# Designing a minibinder for a RinA family activator

The target is a RinA family phage transcriptional activator from Bacillales.

Target sequence: MRLTTAIKPRPATFKHIEAELYGYHETKKEIRRLREEILSGGQRDDDDNTGAGSNSTRTPGRPTERIATRLMTDKRLRNLEEIVEAIDNIYDSVPDHYKEMINIKYWSNKNFKWSEVANECFVHPNTATKMRSEVITLIADKLGWR

Starting binder: SLERFLRLYLESYRDSARDYDELVAEARENDTPEVREKIERERERLEKLAPLIEEMAAKIEAEQ

A model of the two together, with the target as the first chain:
Amino acid sequence: MRLTTAIKPRPATFKHIEAELYGYHETKKEIRRLREEILSGGQRDDDDNTGAGSNSTRTPGRPTERIATRLMTDKRLRNLEEIVEAIDNIYDSVPDHYKEMINIKYWSNKNFKWSEVANECFVHPNTATKMRSEVITLIADKLGWR
Amino acid sequence: SLERFLRLYLESYRDSARDYDELVAEARENDTPEVREKIERERERLEKLAPLIEEMAAKIEAEQ
């Protein structure tokens, strides 16, 4: 029996990572939205305000308010990217049966019970439970979550 | 990590083989549609897992 460096996360963390798996596609949409927001704000910040014919109907915020908004947006974007990157990394590194399990359980929008996931993946239900725990543990470890 | 995944597939095969044998024995005394359905499910798991286990074992051996 070999000691492992990957430690099963706390129950609340386990549930949190499952929620992130369920929301994976929505998180990717949010990342895209935040990136677009930064690019739009950066373009406006880069414009010299020479005034001739180039106007926005948006009321510009104060300089300190714009800086604070950018810092919070950047932090939110980095957090979401870290989560998606961890999921992508683990998904790409696991065998095909694990990928099938993840797709069926978390990304199919069909509220499958774990026994049904086991049937679809052609594994014993005991094994499906272990595969579930292993995926969540690997993602937690990648993120450094306890 | 690849060895850990193979170990889980082997555990699944063993559990399904055990359950299959128990269900076949049960069917000898109580042959119902429900028991037959369970037997078929375990048989299908065994059929699907065997080639995957062999393929994974060969991949691990080739990489070592």
């Amino acid at each position: 029996m070999r000691l492992t460096t990957a430690i099963k996360p706390r129950p609340a963390t386990f549930k949190h990572i499952e929620a992130e798996l369920y929301g994976y596609h929505e998180t990717k949409k949010e990342i895209r939205r935040l990136r677009e927001e930064i690019l739009s704000g950066g373009q406006r910040d880069d414009d010299d305000n020479t005034g001739a014919g180039s106007n926005s109907t948006r009321t510009p915020g104060r300089p300190t308010e714009r800086i604070a908004t950018r810092l919070m947006t950047d932090k939110r974007l980095r957090n979401l990217e870290e989560i998606v990157e961890a999921i992508d990394n683990i998904y790409d590194s696991v065998p095909d049966h694990y990928k099938e399990m993840i797709n069926i359980k978390y990304w199919s929008n069909k509220n499958f019970k774990w026994s049904e996931v086991a049937n679809e993946c052609f594994v014993h239900p005991n094994t499906a439970t272990k595969m579930r725990s292993e995926v969540i543990t690997l993602i937690a470890d990648k993120l450094g979550w306890r | 990590s690849l060895e850990r995944f193979l170990r889980l597939y082997l555990e699944s095969y063993r559990d399904s083989a055990r359950d299959y044998d128990e269900l076949v024995a049960e069917a000898r005394e109580n042959d119902t549609p429900e028991v037959r359905e369970k037997i078929e499910r375990e048989r299908e798991r065994l059929e699907k897992l065997a080639p995957l286990i062999e393929e994974m074992a060969a991949k691990i051996e080739a990489e070592q």

All structures and outcomes here are computed predictions, plausible but not verified by measurement.

## The binding faces of helices 1 and 2

Could L8M/L52V give the binder a tighter hold on the target? Yes, a tighter hold is predicted, making this variant the running best. On binder helix 1, L8 touches target K130, while flexible M8 also reaches target T127 and M131. On helix 2, V52 keeps leucine's contact with target H97. Binder Y9 also gains target P95. Broader packing may explain the gain, though neither mutation is tested alone.

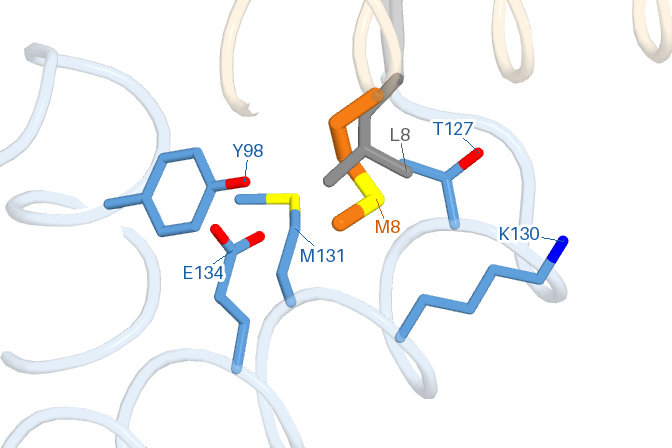
L8M, with the old side chain gray and the new orange, beside target T127, K130 and M131 in blue. Dashes in these pictures mark polar contacts in a single prediction; the text goes by what most predictions agree on, which may be fewer bonds.

Rank Y9W/E11S/E42D against the running best: which binds more strongly? The running best, by a wide predicted margin. The variant cannot be placed reliably. Tryptophan may crowd binder Y9's site against target P95 and H97, and serine cannot keep binder E11's salt bridge to target K130.

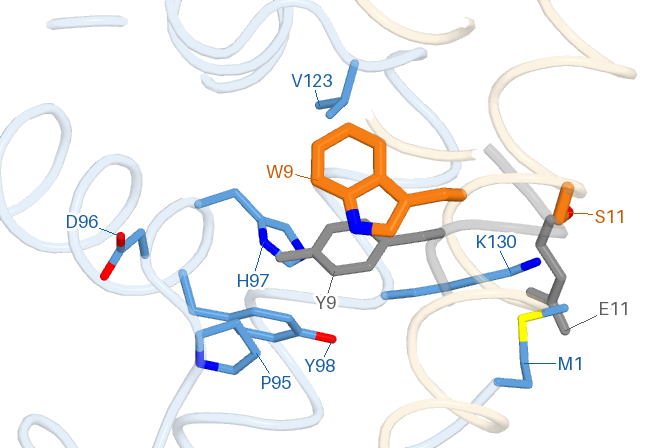
Y9W/E11S near target P95, H97 and K130.

Does the binder bind the target better with D19S? No, it is predicted to bind far worse. Binder D19, on helix 1, hydrogen-bonds to target H124, which the shorter, neutral serine scarcely reaches. Binder M8 also loses target M131. The hydrogen bond therefore looks important.

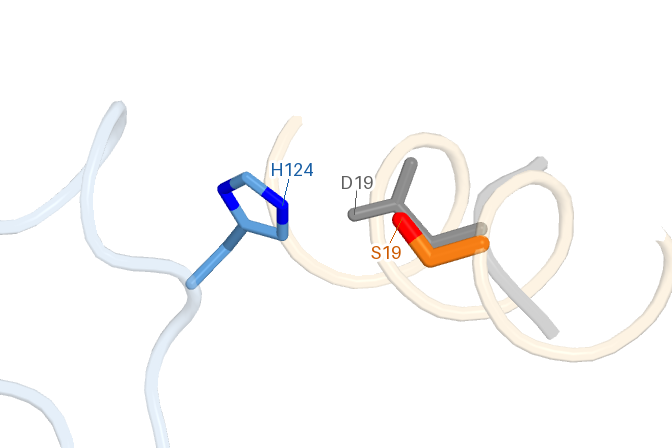
D19S beside target H124.

Quick sanity check on Y9M/R45I: gain, loss, or wash? A large predicted loss, with no dependable bound structure. Binder R45, on helix 2, lies along target F122, V123 and H124, hydrogen-bonding to target N119 and the V123 backbone. Isoleucine's side chain cannot make those bonds, although removing binder Y9's ring may also hurt.

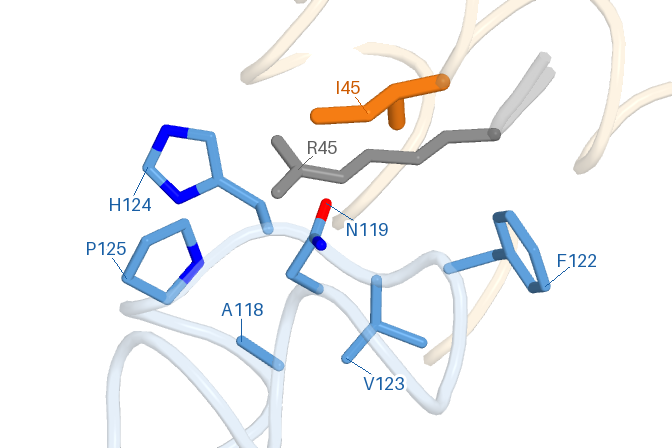
R45I near target N119, F122, V123 and H124.

## Around target P95 and F122

Could F5Y/Y9W/E11I tighten the binder's hold? No, the modelled hold is far looser, and the new contacts are uncertain. Binder F5 sits against target V94, P95 and Y98, with binder Y9 sharing P95. Both aromatic side chains grow while the salt bridge to target K130 is removed, so the cause is unresolved.

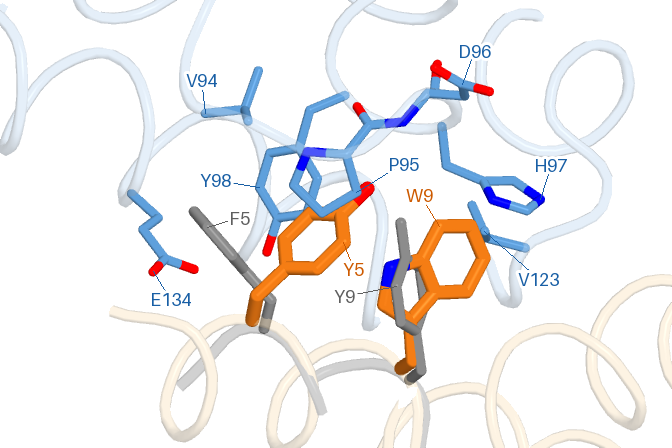
F5Y/Y9W laid onto the earlier design's pose, near target V94, P95, H97 and Y98.

Which binds more strongly, F5S/D19N or the running best? The running best is predicted to be far stronger, and the variant has no clear placement. Serine probably leaves binder F5's nonpolar patch uncovered, while asparagine removes the charge facing target H124.

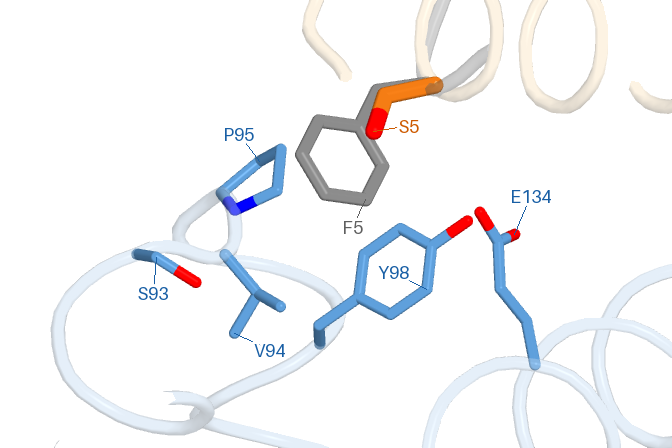
F5S laid onto the earlier pose, near target V94, P95 and Y98.

Does the binder do better with R4M/L49K? No, computed binding is far worse, with no trustworthy arrangement. Binder R4 gives up its salt bridge to target E134. Binder L49 only grazes target H97, F122 and V123, but lysine there might bring a charge too near nonpolar surface.

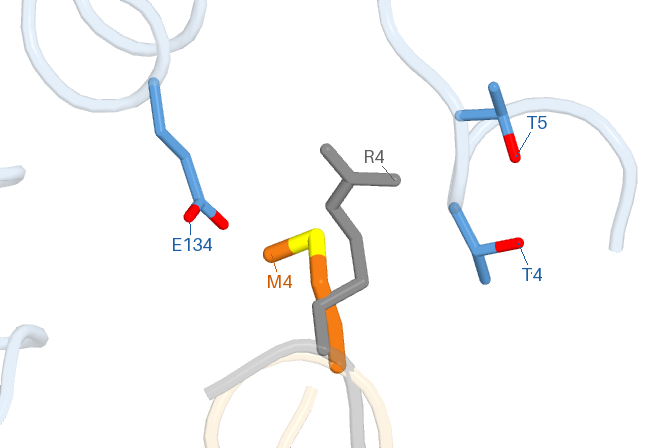
R4M laid onto the earlier pose, near target T4, T5 and E134.

Is R41Q/E42D/K48I a gain, a loss, or a wash? A large predicted loss, leaving the binding geometry unclear. Beforehand, on binder helix 2, R41 meets target N119, E42 brushes target H124, and K48 rests against target F122. Branched isoleucine may follow that ring less well than lysine's long chain, but all three mutations remain suspects.

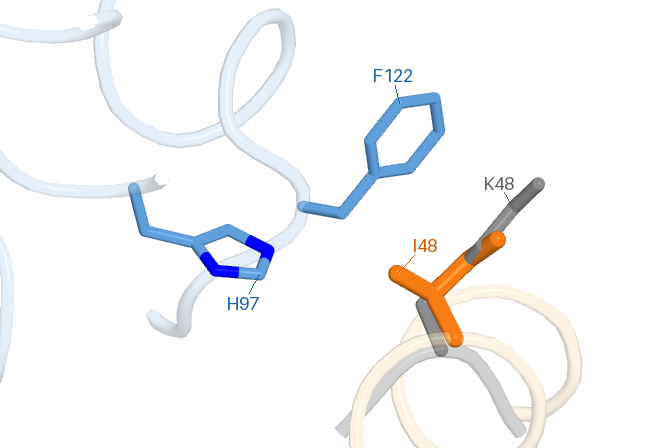
K48I near target H97 and F122.

Could F5W/S12T give a tighter hold? No, a far looser one is predicted. Binder W5 keeps phenylalanine's partners and adds target E134. Binder T12 keeps serine's bond to the target H124 backbone and adds one to target T127. Binder Y9 and E11 also gain contacts, while M8 loses target M131. These mostly added contacts do not explain the drop.

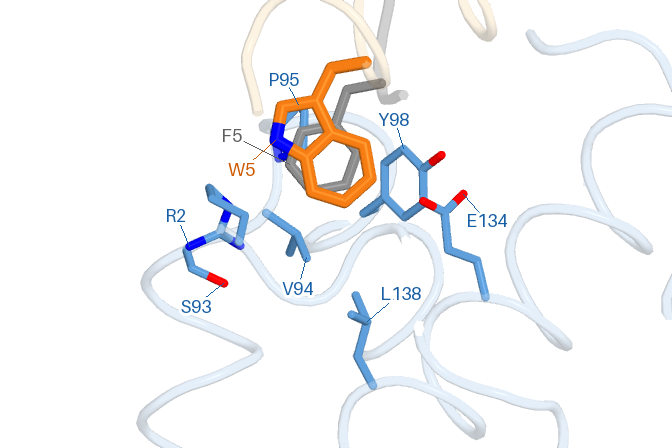
F5W near target V94, P95, Y98 and E134.

## Around target K130 and E134

Rank M8T against the running best: which binds more strongly? The variant is predicted to be stronger and becomes the running best. Binder position 8 trades packing with target T127, K130 and M131 for a hydrogen bond to target E134, and binder Y9 gains one to target H97. A small hydroxyl-bearing residue seems to suit this spot between charged side chains.

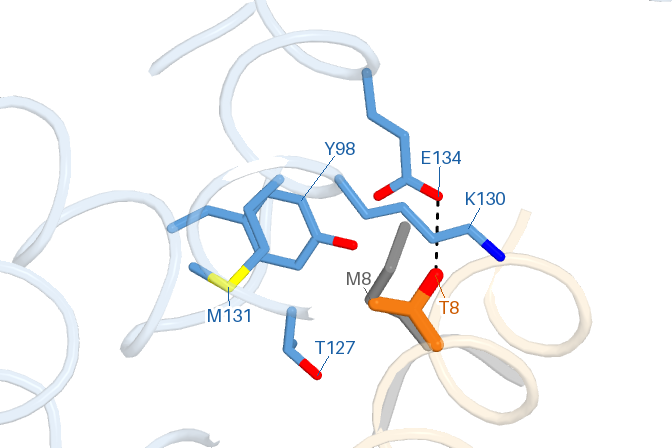
M8T near target T127, K130, M131 and E134.

Does the binder bind better with E11R? No, far worse in the prediction, and it finds no convincing position. Binder E11 forms a salt bridge with target K130, so reversing its charge probably turns attraction into repulsion.

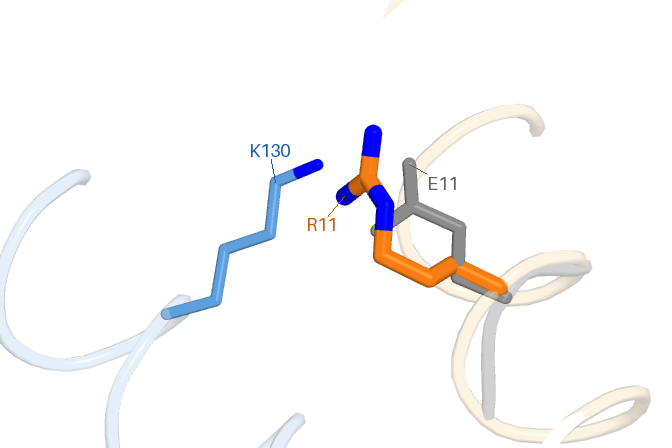
E11R laid onto the earlier pose, beside target K130.

Quick check on T8E: gain, loss, or wash? A large computed loss, without a reliable complex. Binder T8's hydroxyl can donate a hydrogen bond to target E134, whereas the longer, negative glutamate would probably repel it.

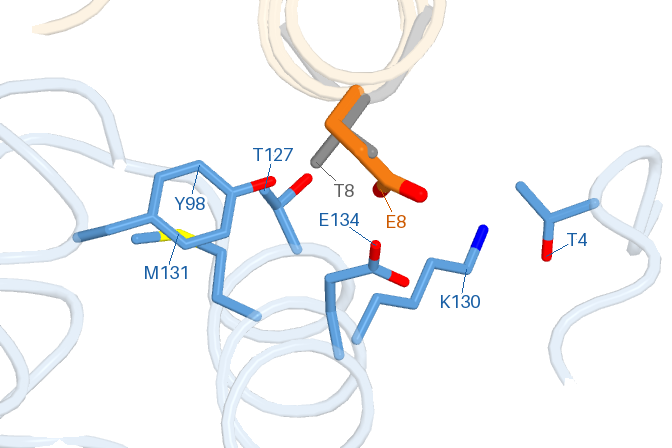
T8E near target K130, M131 and E134.

Could R4K/Y9E/E42H strengthen the hold? No, the expected hold is far looser and its geometry uncertain. Binder R4 and E42 only skim the target at this stage, while Y9 supplies both packing and a hydrogen bond to target H97. Losing that tyrosine is a plausible cause, though it is not isolated.

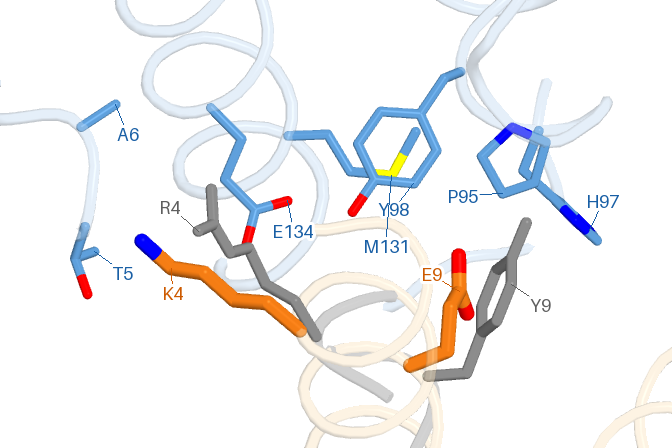
R4K/Y9E laid onto the earlier pose, near target P95, H97 and E134.

Between T8V/D19E and the running best, which binds more strongly? The running best, by far, as modelled. Binder V8 resembles threonine in shape but lacks its hydroxyl, and touches target K130 instead of bonding to target E134. Binder E19 still bonds to target H124. The missing hydroxyl may be responsible, though glutamate's extra length could contribute.

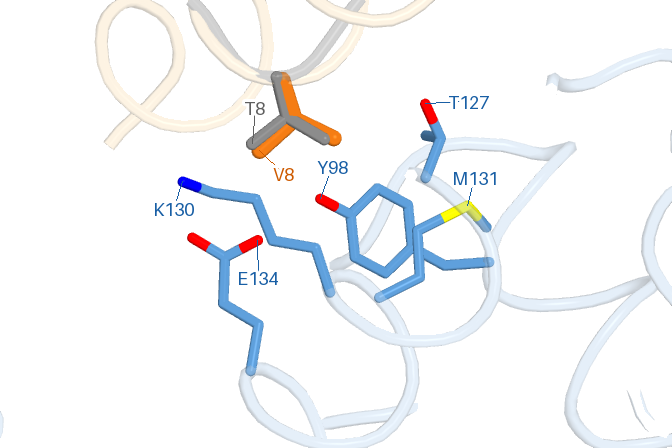
T8V near target K130 and E134.

## The flanks of the interface

Does the binder bind better with F5Y/R41I/I60V? Yes, predicted binding improves, and all three mutations carry forward. Binder Y5 covers target V94, P95 and Y98, as phenylalanine does. On binder helix 2, position 41 only brushes target N119 before and after, and position 60 has no consistent partner. The contacts leave this gain unexplained.

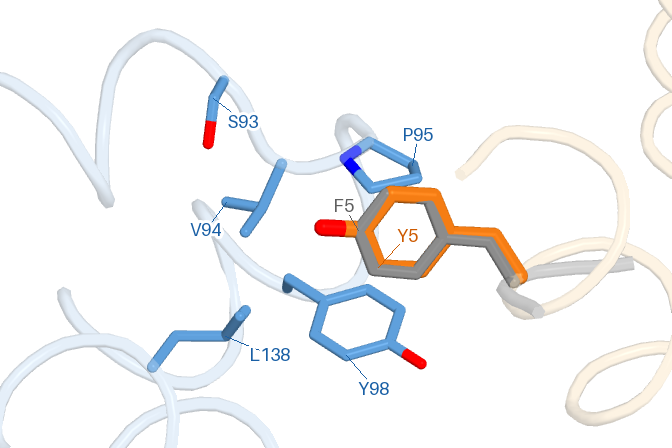
F5Y near target V94, P95 and Y98.

Quick sanity check on Y9S/E42R: gain, loss, or wash? A large predicted loss. Binder S9 still hydrogen-bonds to target H97 but loses the ring's packing with target P95, H97 and Y98. Binder R42 finds no lasting partner, and nearby R45 loses target V123 and H124. New packing by binder Y5 and T8 apparently cannot offset losses on both helices.

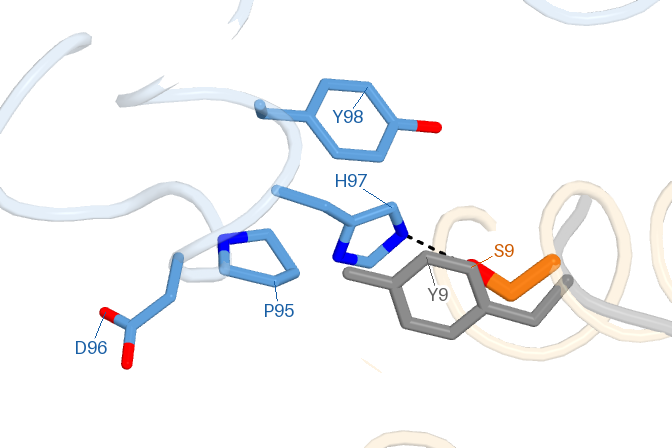
Y9S near target P95, H97 and Y98.

Could R4M/M56Y give the binder a tighter hold? Yes, the computed hold is tighter, and this becomes the running best. Binder M4 settles against target E134, which R4 now hardly reaches. On binder helix 2, Y56 keeps methionine's contact with target P95, and aromatic rings often pair well with proline. Either mutation may help, and the result points suspicion toward L49K in the earlier R4M variant.

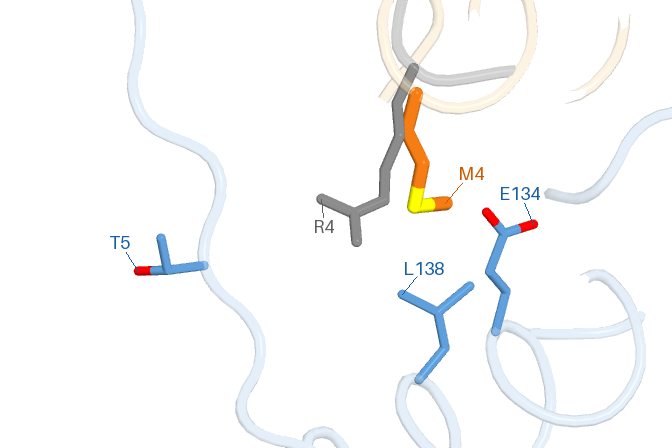
R4M near target T5, E134 and L138.

Rank R45N/K48D against the running best: which is stronger? The running best is predicted to bind far more strongly, and the variant's placement is unresolved. Both long, positive binder side chains become short ones, which probably cannot cover target F122 or span target N119 and the V123 backbone.

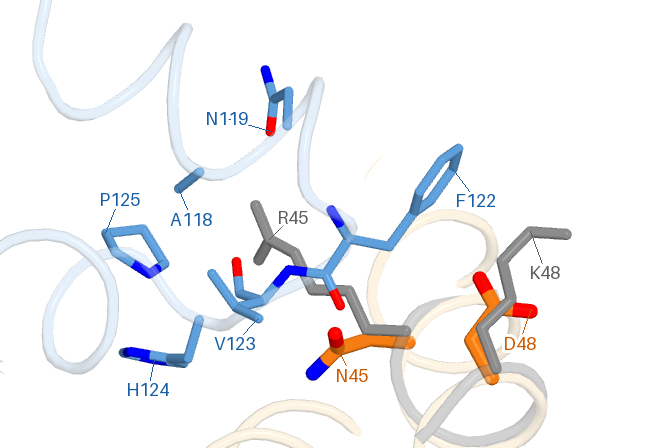
R45N/K48D laid onto the earlier pose, near target N119, F122 and V123.

Does the binder bind better with Y9R/E42D? No, it is expected to bind far worse, and no credible complex emerges. Arginine probably substitutes poorly for binder Y9's ring against target P95 and H97. Binder E42 makes only a glancing contact with target H124, but an effect of shortening it cannot be excluded.

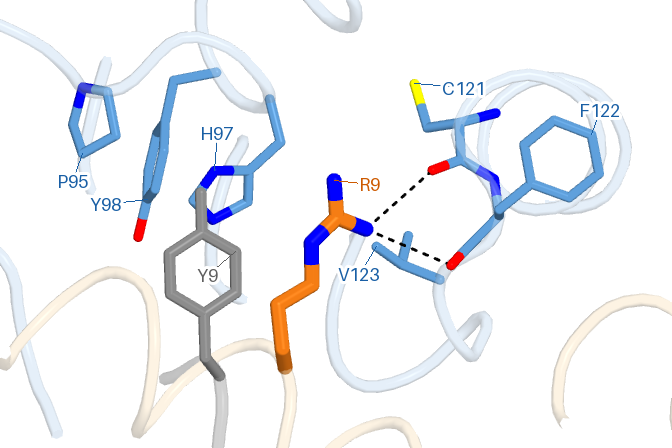
Y9R near target P95, H97 and Y98.

## The whole interface

The best design carries R4M/F5Y/L8T/R41I/L52V/M56Y/I60V. It is predicted to bind far better than the start, with a confidently modelled interface.

Final binder: SLEMYLRTYLESYRDSARDYDELVAEARENDTPEVREKIEIERERLEKLAPVIEEYAAKVEAEQ

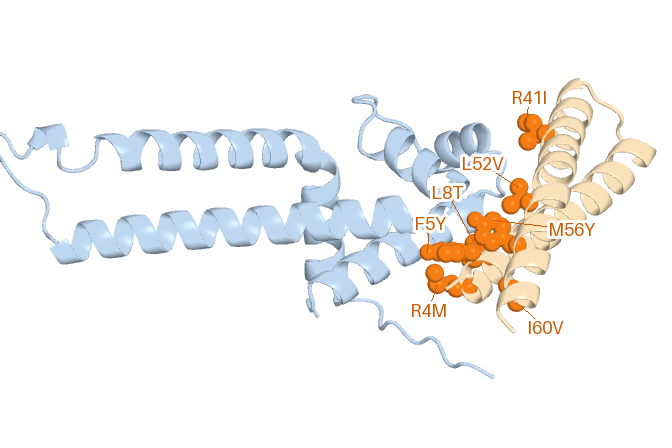
The final complex, with the target pale blue, the binder pale orange and side chains that differ from the start as orange spheres.

On binder helix 1, the predictions favor tyrosines at 5 and 9 against the target's V94 to Y98 stretch, alongside well-matched polar groups. Single mutations give the clearest support to T8's hydroxyl for target E134, E11's negative charge for target K130, and D19's carboxylate for target H124. Binder S12 bonds to target T127 and the H124 backbone, while binder D15 rests against target H124 and binder M4 against target E134.

On binder helix 2, they favor arginine at 45 to bridge target N119 and V123, long side chains at 44 and 48 along target F122, valine at 52 by target H97, and tyrosine at 56 by target P95. These preferences rest on contacts and combined mutations, so they are less certain.

The predictions argue against glutamate at binder position 8, arginine at 11 and serine at 19. More tentatively, they discourage replacing binder Y9 or E42, shortening R45 or K48, placing lysine at 49, or using serine or tryptophan at 5.